The binder in this run covers one side of a Rid family hydrolase from Mycobacteriales. That surface takes in the target's N-terminal stretch, which runs from a loop into a short strand, and the face of a neighboring helix. The starting design is a 67-residue minibinder built from strands and loops.

Target sequence: MFSNARVVGDQFFLSGMHAGGPDGIVGGADPYRQAVEAFRRVRVLTEACGATVADIVVLRIYLTDIADKAAVGRARSEVFTGAAPCSTLVEVSGLVDPGLTVEIEAQGVAHGVRAAGQNIPF

Starting binder sequence: EIIIELTPAGSVRVDGKEYFQVYQQLAPDEAIIVAVDFPENKARRFHARRDATRAPDGAIRYRAREI

Predicted structure:
Amino acid sequence: MFSNARVVGDQFFLSGMHAGGPDGIVGGADPYRQAVEAFRRVRVLTEACGATVADIVVLRIYLTDIADKAAVGRARSEVFTGAAPCSTLVEVSGLVDPGLTVEIEAQGVAHGVRAAGQNIPF
Amino acid sequence: EIIIELTPAGSVRVDGKEYFQVYQQLAPDEAIIVAVDFPENKARRFHARRDATRAPDGAIRYRAREI
């Protein structure tokens, strides 16, 4: 068993997000569109952790074809308009579905008042 | 209170539907669990305590209250 995200103190850690799902791959074969969806899921999951994309410190980006790096880099630039996170981008031999071209792992530090070392109480 | 389940595949199951999950441990048997619905851009937040039993498929069961 694993988690899609963990919050530990003020830190958050996301499992890799991609564009796949039960209804197929969002963006089809287009690496830019797959990256846009993967980053959308990173943002939504980050917000569910009580943080924003500005709080992301590290990205790890896995491609099945390194030729897609410019398209994926464009999608990244559209998300990170201020200080950019550290980012590693590498080619891998495959992802969980053969149609997937990109997977994005993120981690960071939430600097908001609700994330100041406390769990979100309700 | 409802039952929610953390599945071996890494999802959270709420009322038979599976979601992406955020996990924040509060104590050994207590957590905040968030069920994330990407199509709807929605999240449901739960304060949860681990139940003593497991589901037949190995999912970890929690008694939870939505917050």

All the structures and binding outcomes here come from computer prediction, and none is a measurement.

At the start, the binder's third strand pairs with the target's strand around A5 and V7, while binder residues V36 and F38 rest against the helix. Each step makes one or more substitutions in the working design, the best one so far, and compares the result with it.

## Step 1: Position 26

Q: What does L26Q do on the binder's third strand?

A: The ranking stays about the same. L26 has no consistent contact with the target, so trading leucine for a polar amide has little to disrupt. The variant's placement is uncertain, and the working design keeps L26.

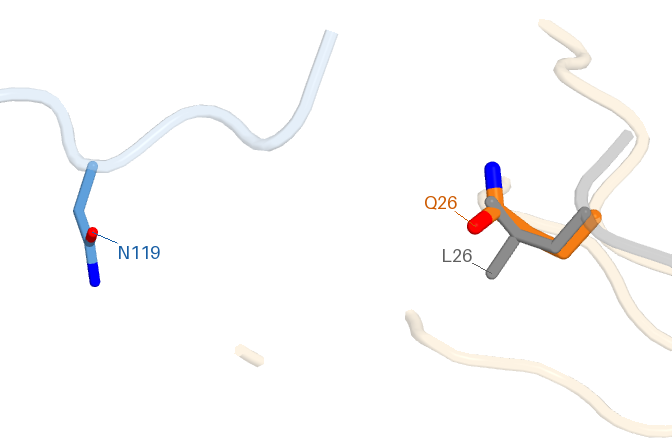
L26Q near target N119, with the old side chain in gray, the new one in orange and the target in blue. Dashes in these pictures mark polar contacts in a single prediction; some don't hold up in repeat predictions, and the text doesn't count them.

## Step 2: Glutamate at 8

Q: How does P8E, in a binder loop, affect the prediction?

A: Predicted affinity hardly moves. The proline only grazes target M1, and the glutamate grazes M1 and F2, while binder L6 loses its packing against M1. The charge finds no clear partner, and P8 stays.

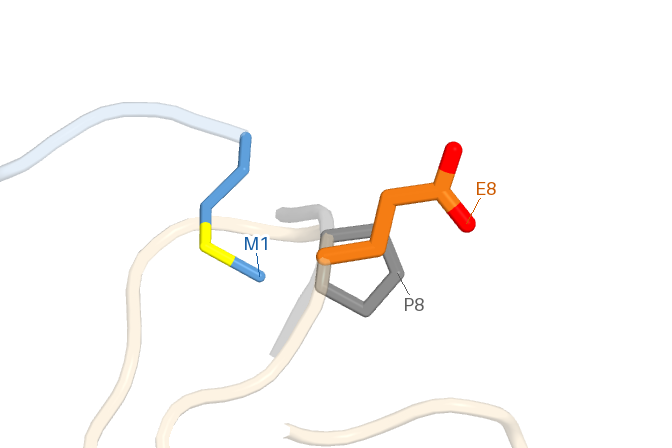
P8E beside target M1.

## Step 3: Positions 20 and 45

Q: What happens with F20H+R45I?

A: The pair ranks lower and is dropped. Binder F20, on the third strand, lies against target N4 and M17, and binder R45, on the fifth, against target I120 and F122. Histidine is more polar than phenylalanine and isoleucine is shorter than arginine, so either patch could suffer. The variant cannot be placed reliably, and neither substitution can be singled out.

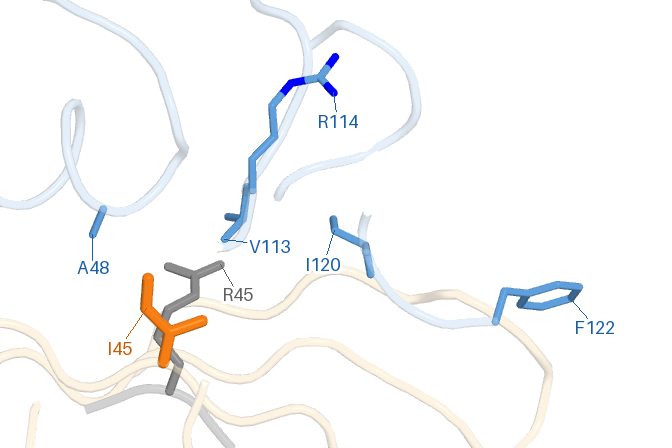
R45I with target residues including R114, I120 and F122.

## Step 4: Positions 26 and 67

Q: Does L26I+I67V shift the ranking?

A: Not appreciably. Isoleucine at 26 has no lasting target contact, just like leucine. At the binder's last residue, I67 brushes target I120, whereas valine settles against target A116. These conservative swaps at the margins are not kept.

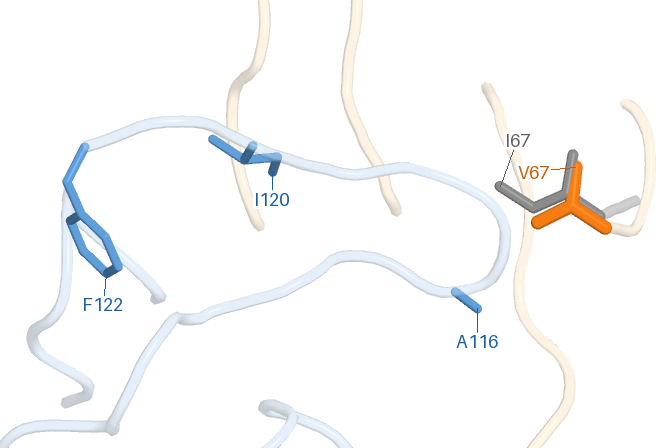
I67V near target A116, I120 and F122.

## Step 5: Isoleucine at 8

Q: How does the binder fare with P8I?

A: It is expected to bind about as well as before. Isoleucine could in principle pack with a methionine, but it skims target M1 just as proline does, and binder L6 again loses that contact. The working design is unchanged.

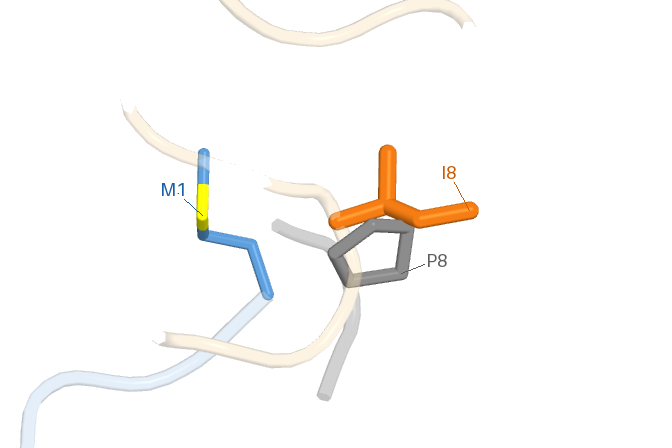
P8I next to target M1.

## Step 6: Valine at 8

Q: And what about P8V?

A: The modelled interface is no better or worse. Valine forms a main-chain hydrogen bond with target M1, where proline, which lacks a backbone NH, makes only slight contact. A bond to a probably mobile chain end may be worth little, and P8 remains.

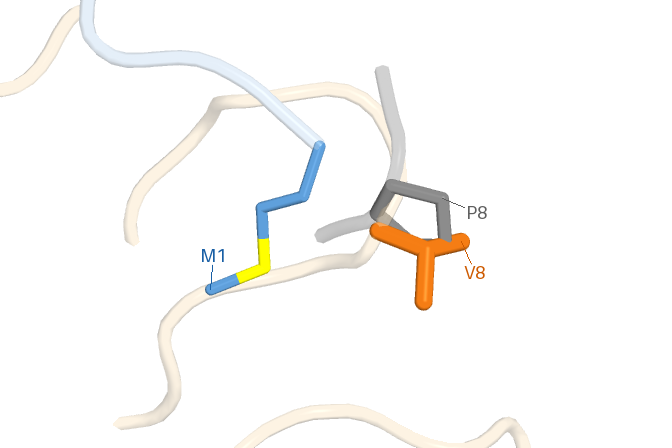
P8V alongside target M1.

## Step 7: Positions 22 and 26

Q: What is the effect of V22A+L26F?

A: Predicted affinity falls, and the pair is discarded. Binder V22 fits against A5 on the target's strand and A48 and C49 on its helix. Alanine would fill less of that space, a plausible cause given that other changes at 26 are neutral. Still, F26 is not tested alone, and the variant has no dependable modelled position.

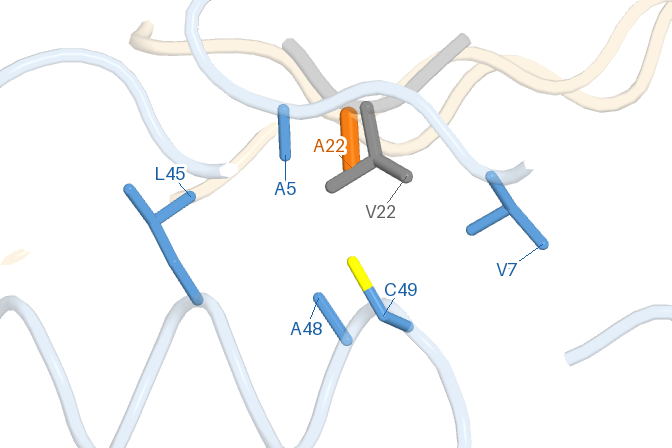
V22A among target A5, V7, L45, A48 and C49.

## Step 8: Position 24

Q: Where does Q24L leave the design?

A: It is a poorer predicted binder, so Q24 stays. This third-strand glutamine rests on target V7, which might seem a natural partner for leucine. But the variant's binding geometry is uncertain, and the contacts do not explain the loss.

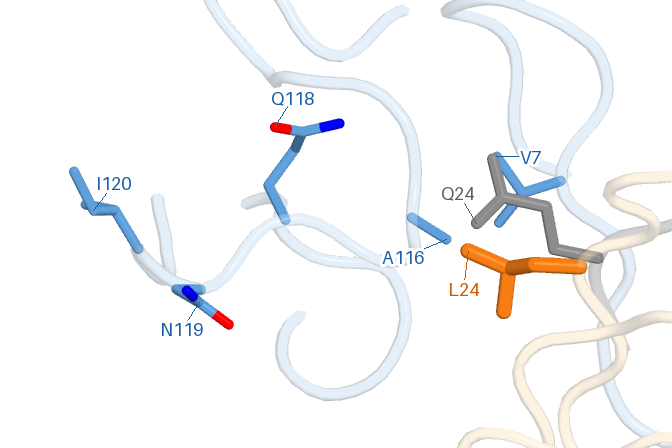
Q24L with target V7, A116, Q118, N119 and I120.

## Step 9: Phenylalanine at 22

Q: What comes of V22F on its own?

A: The modelled interface deteriorates. Valine sits among target A5, A48 and C49, and with phenylalanine no convincing arrangement emerges. The ring is probably too large for the space between strand and helix, whereas valine is compact and well suited to a strand. V22 is retained.

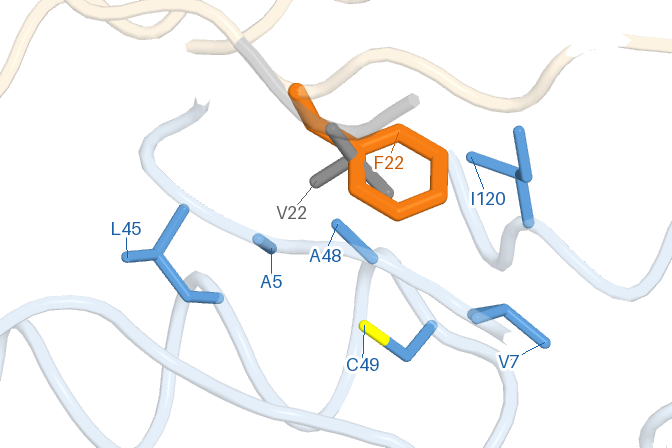
V22F amid target A5, V7, L45, A48 and C49.

## Step 10: Position 65

Q: How does R65M, on the binder's sixth strand, compare?

A: It ranks about level with the working design. R65 has no persistent target contact, so removing its charge presumably matters little, although the variant's placement is unclear. The arginine stays.

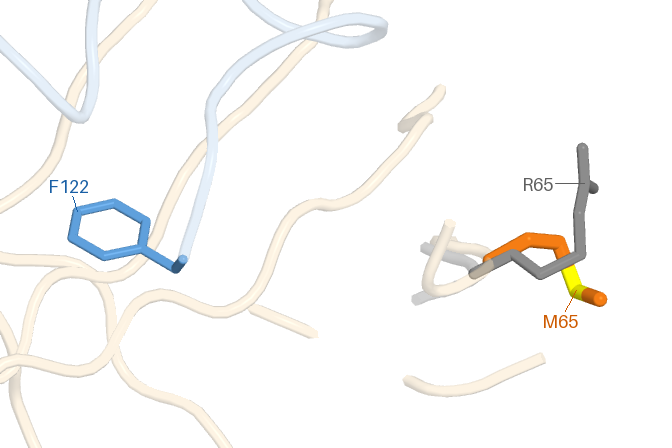
R65M near target F122.

## Step 11: Aspartate at 21

Q: What does Q21D do on the third strand?

A: Predicted affinity rises sharply, and D21 enters the working design. Like glutamine, aspartate packs against and hydrogen-bonds to target S3, and its main chain bonds with N4 and A5. Its side chain gives up glutamine's bond to the backbone of F2 and engages the backbone of N4 instead.

The short carboxylate seems well placed to accept a hydrogen bond just where the target's loop becomes a strand. The gain comes even though the main-chain pairing with N4 changes and binder L6 loses its packing on target M1.

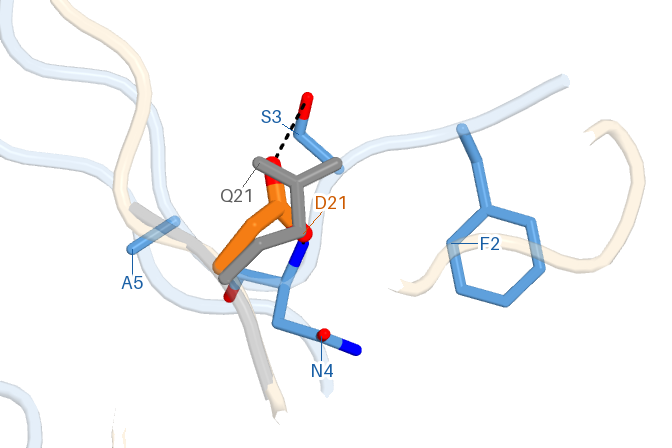
Q21D with target F2, S3, N4 and A5.

## Step 12: Positions 7 and 10

Q: What follows from T7Y+G10I?

A: The variant ranks far lower and is set aside. Binder T7, on the first strand, only brushes target M1, and G10, on the second, brushes F2 and N4. The larger side chains may crowd the target's N-terminus, or losing glycine may strain the binder's turn. Without a trustworthy placement or separate tests, the cause stays open.

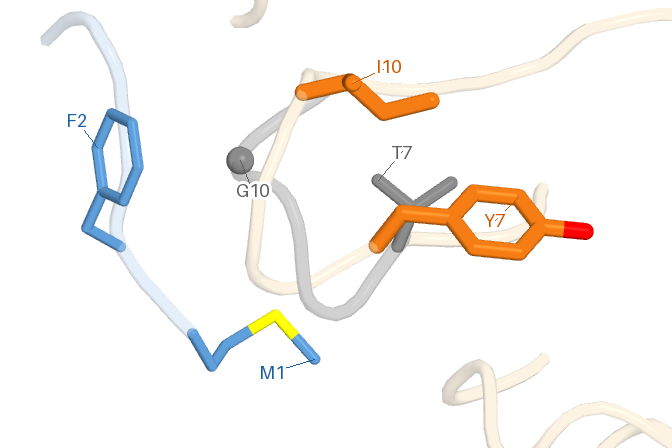
T7Y+G10I laid onto the earlier design's pose, beside target M1 and F2.

## Step 13: Position 23

Q: Does Y23F alter predicted binding?

A: It makes little difference. Both residues pair through their main chain with target A5 and V7 and lay their ring against R6. The hydroxyl appears dispensable, but removing it gains nothing, so Y23 stays.

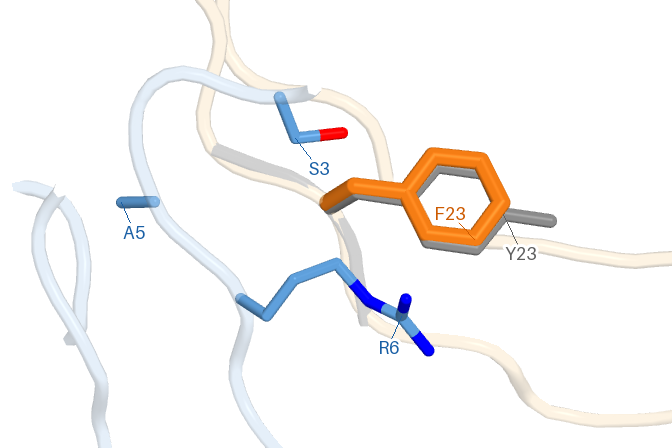
Y23F with target S3, A5 and R6.

## Step 14: Glutamate at 21

Q: What happens when D21E lengthens the side chain?

A: The design is expected to be a weaker binder, and D21 is kept. Glutamate preserves the contacts with target S3 and the main-chain bonds with N4 and A5, but loses the side-chain bond to the N4 backbone. The charge is identical, so reach is the likely issue. Glutamine, of similar length, also lacks that bond and ranks below aspartate.

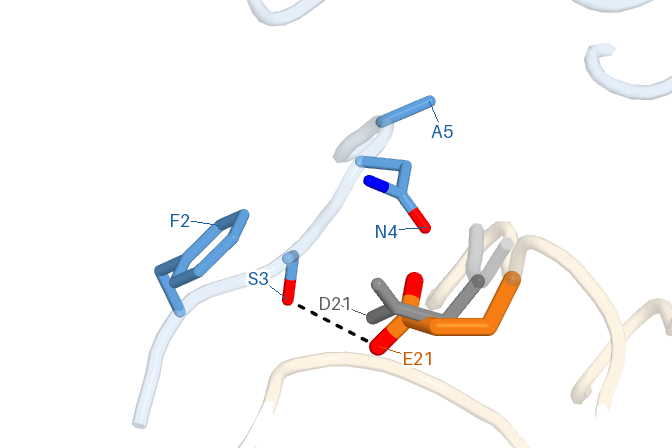
D21E beside target F2, S3, N4 and A5.

## Step 15: Positions 20 and 39

Q: How does F20Y+P39D fare?

A: It ranks higher, and both substitutions are carried forward. Tyrosine keeps phenylalanine's packing on target N4 but not on M17. In a binder loop, P39 grazes target R40, while aspartate has no regular contact, and binder N41 loses its hydrogen bond to R40.

These losses do not account for a gain. A negative charge near the target's arginines might help at a distance, but neither substitution can be credited alone.

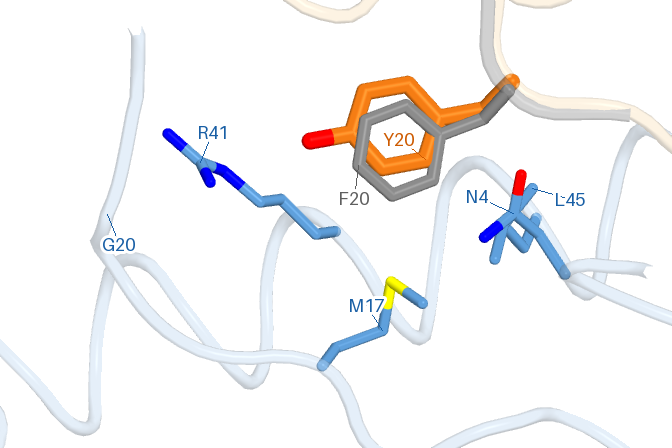
F20Y with target N4, M17, G20, R41 and L45.

## Step 16: Position 38

Q: What does F38M do in that same loop?

A: The modelled interface improves greatly, and M38 joins the working design. Methionine keeps phenylalanine's main-chain bond to target R40 and its packing on R41, V44 and L45, but leaves M17. Binder Y20 now packs against target M17 and L45, and binder N41 against V44.

A slim, flexible side chain probably follows the helix surface while making room for the tyrosine ring. The benefit may therefore depend on having Y20 nearby.

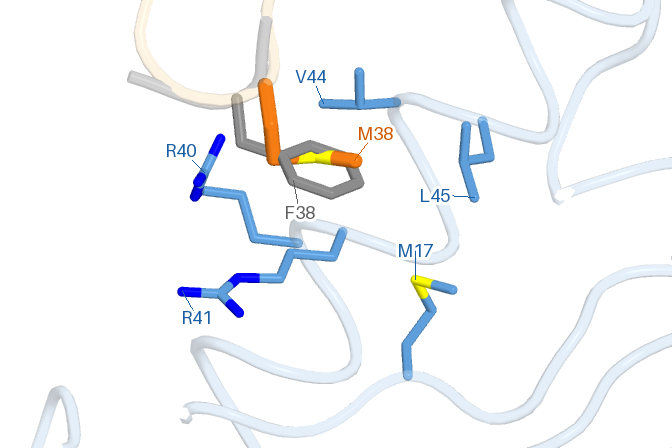
F38M against target M17, R40, R41, V44 and L45.

## Step 17: Positions 20 and 38

Q: What is the result of Y20N+M38F?

A: Predicted affinity drops steeply, and the working design keeps Y20 and M38. Asparagine still touches target N4 but loses tyrosine's packing on M17 and L45. Phenylalanine reclaims M17, and binder N41 loses contact with target V44. Undoing step 16 could explain much of the fall, so the separate cost of removing the ring at 20 is unknown.

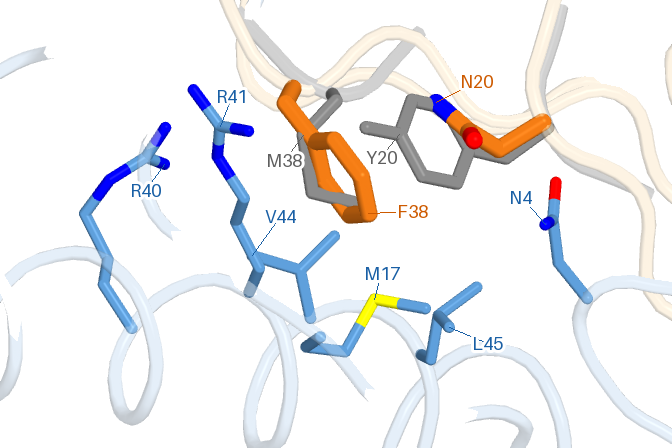
Y20N+M38F with target N4, M17, R41, V44 and L45.

## Step 18: Position 23 again

Q: How does Y23F behave now that Y20, M38 and D39 are present?

A: The ranking again holds steady. Pairing with target A5 and V7 and packing on R6 are preserved, which supports the idea that the hydroxyl contributes little. Y23 remains.

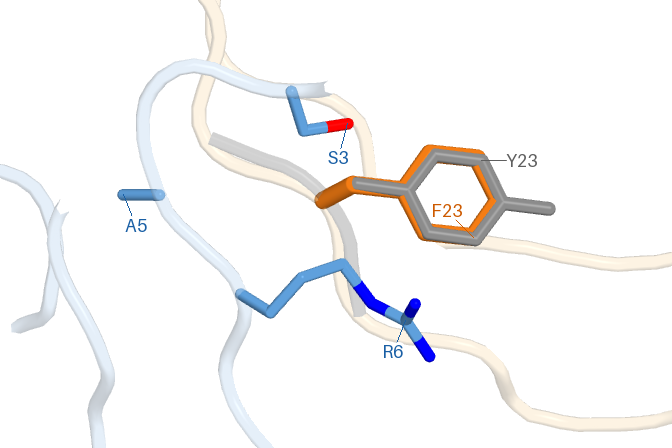
Y23F near target S3, A5 and R6.

## Step 19: Position 41

Q: What does N41S do on the binder's fifth strand?

A: Predicted affinity is essentially unchanged. Asparagine rests against target V44, while the shorter serine only skims R40 and V44. That packing seems to be a minor contribution, and N41 is kept.

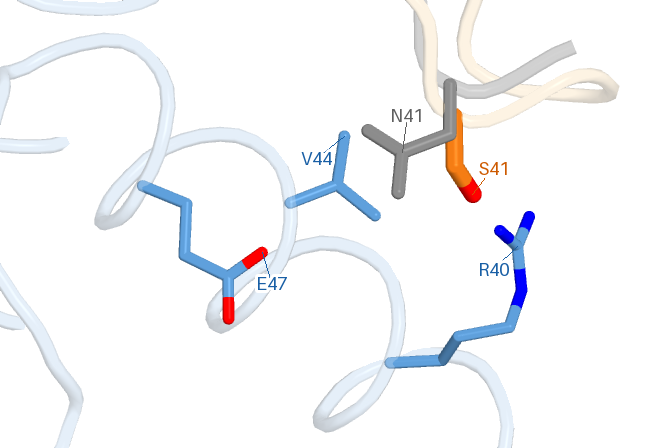
N41S near target R40, V44 and E47.

## What this target wants

The best design is the one from step 16, carrying F20Y+Q21D+F38M+P39D. It ranks far higher than the start, and its interface is predicted with confidence.

Final binder sequence: EIIIELTPAGSVRVDGKEYYDVYQQLAPDEAIIVAVDMDENKARRFHARRDATRAPDGAIRYRAREI

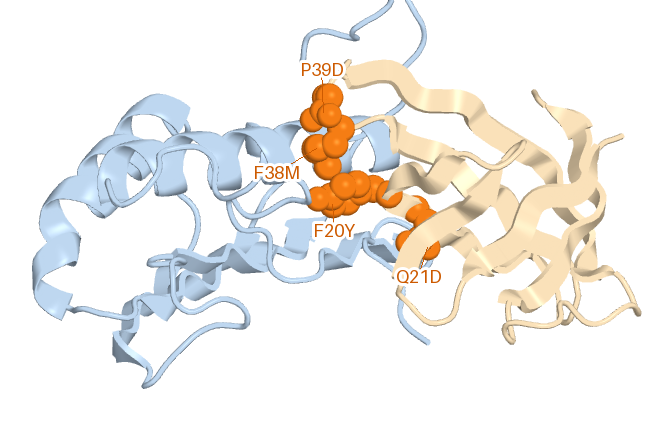
The final complex, with the target in pale blue, the binder in pale orange and the side chains that differ from the start as orange spheres.

The predictions favor a binder strand, residues 20 to 24, paired with the target's N-terminal stretch. Position 21 does best with aspartate, which reaches target S3 and the N4 backbone. Position 22 suits a compact valine against target A5, A48 and C49. At 23, either tyrosine or phenylalanine can cover target R6, and at 24 glutamine is preferred to leucine beside target V7.

On the helix, the predictions favor flexible methionine at binder position 38, lying across target R41, V44 and L45. It works alongside tyrosine at 20, which spans target N4, M17 and L45, while binder V36 also covers L45. D39 arrives together with Y20, so its own value is unresolved.

The choices to avoid, by these predictions, are glutamine or glutamate at 21, phenylalanine at 22, leucine at 24, phenylalanine at 38 alongside Y20, and added bulk at 7 and 10 together. The pairs F20H+R45I, V22A+L26F and Y20N+M38F also rank lower. Binder positions 8, 26, 41, 65 and 67 accept some changes with little effect, leaving the paired strand and the packing against the helix to carry the modelled interface.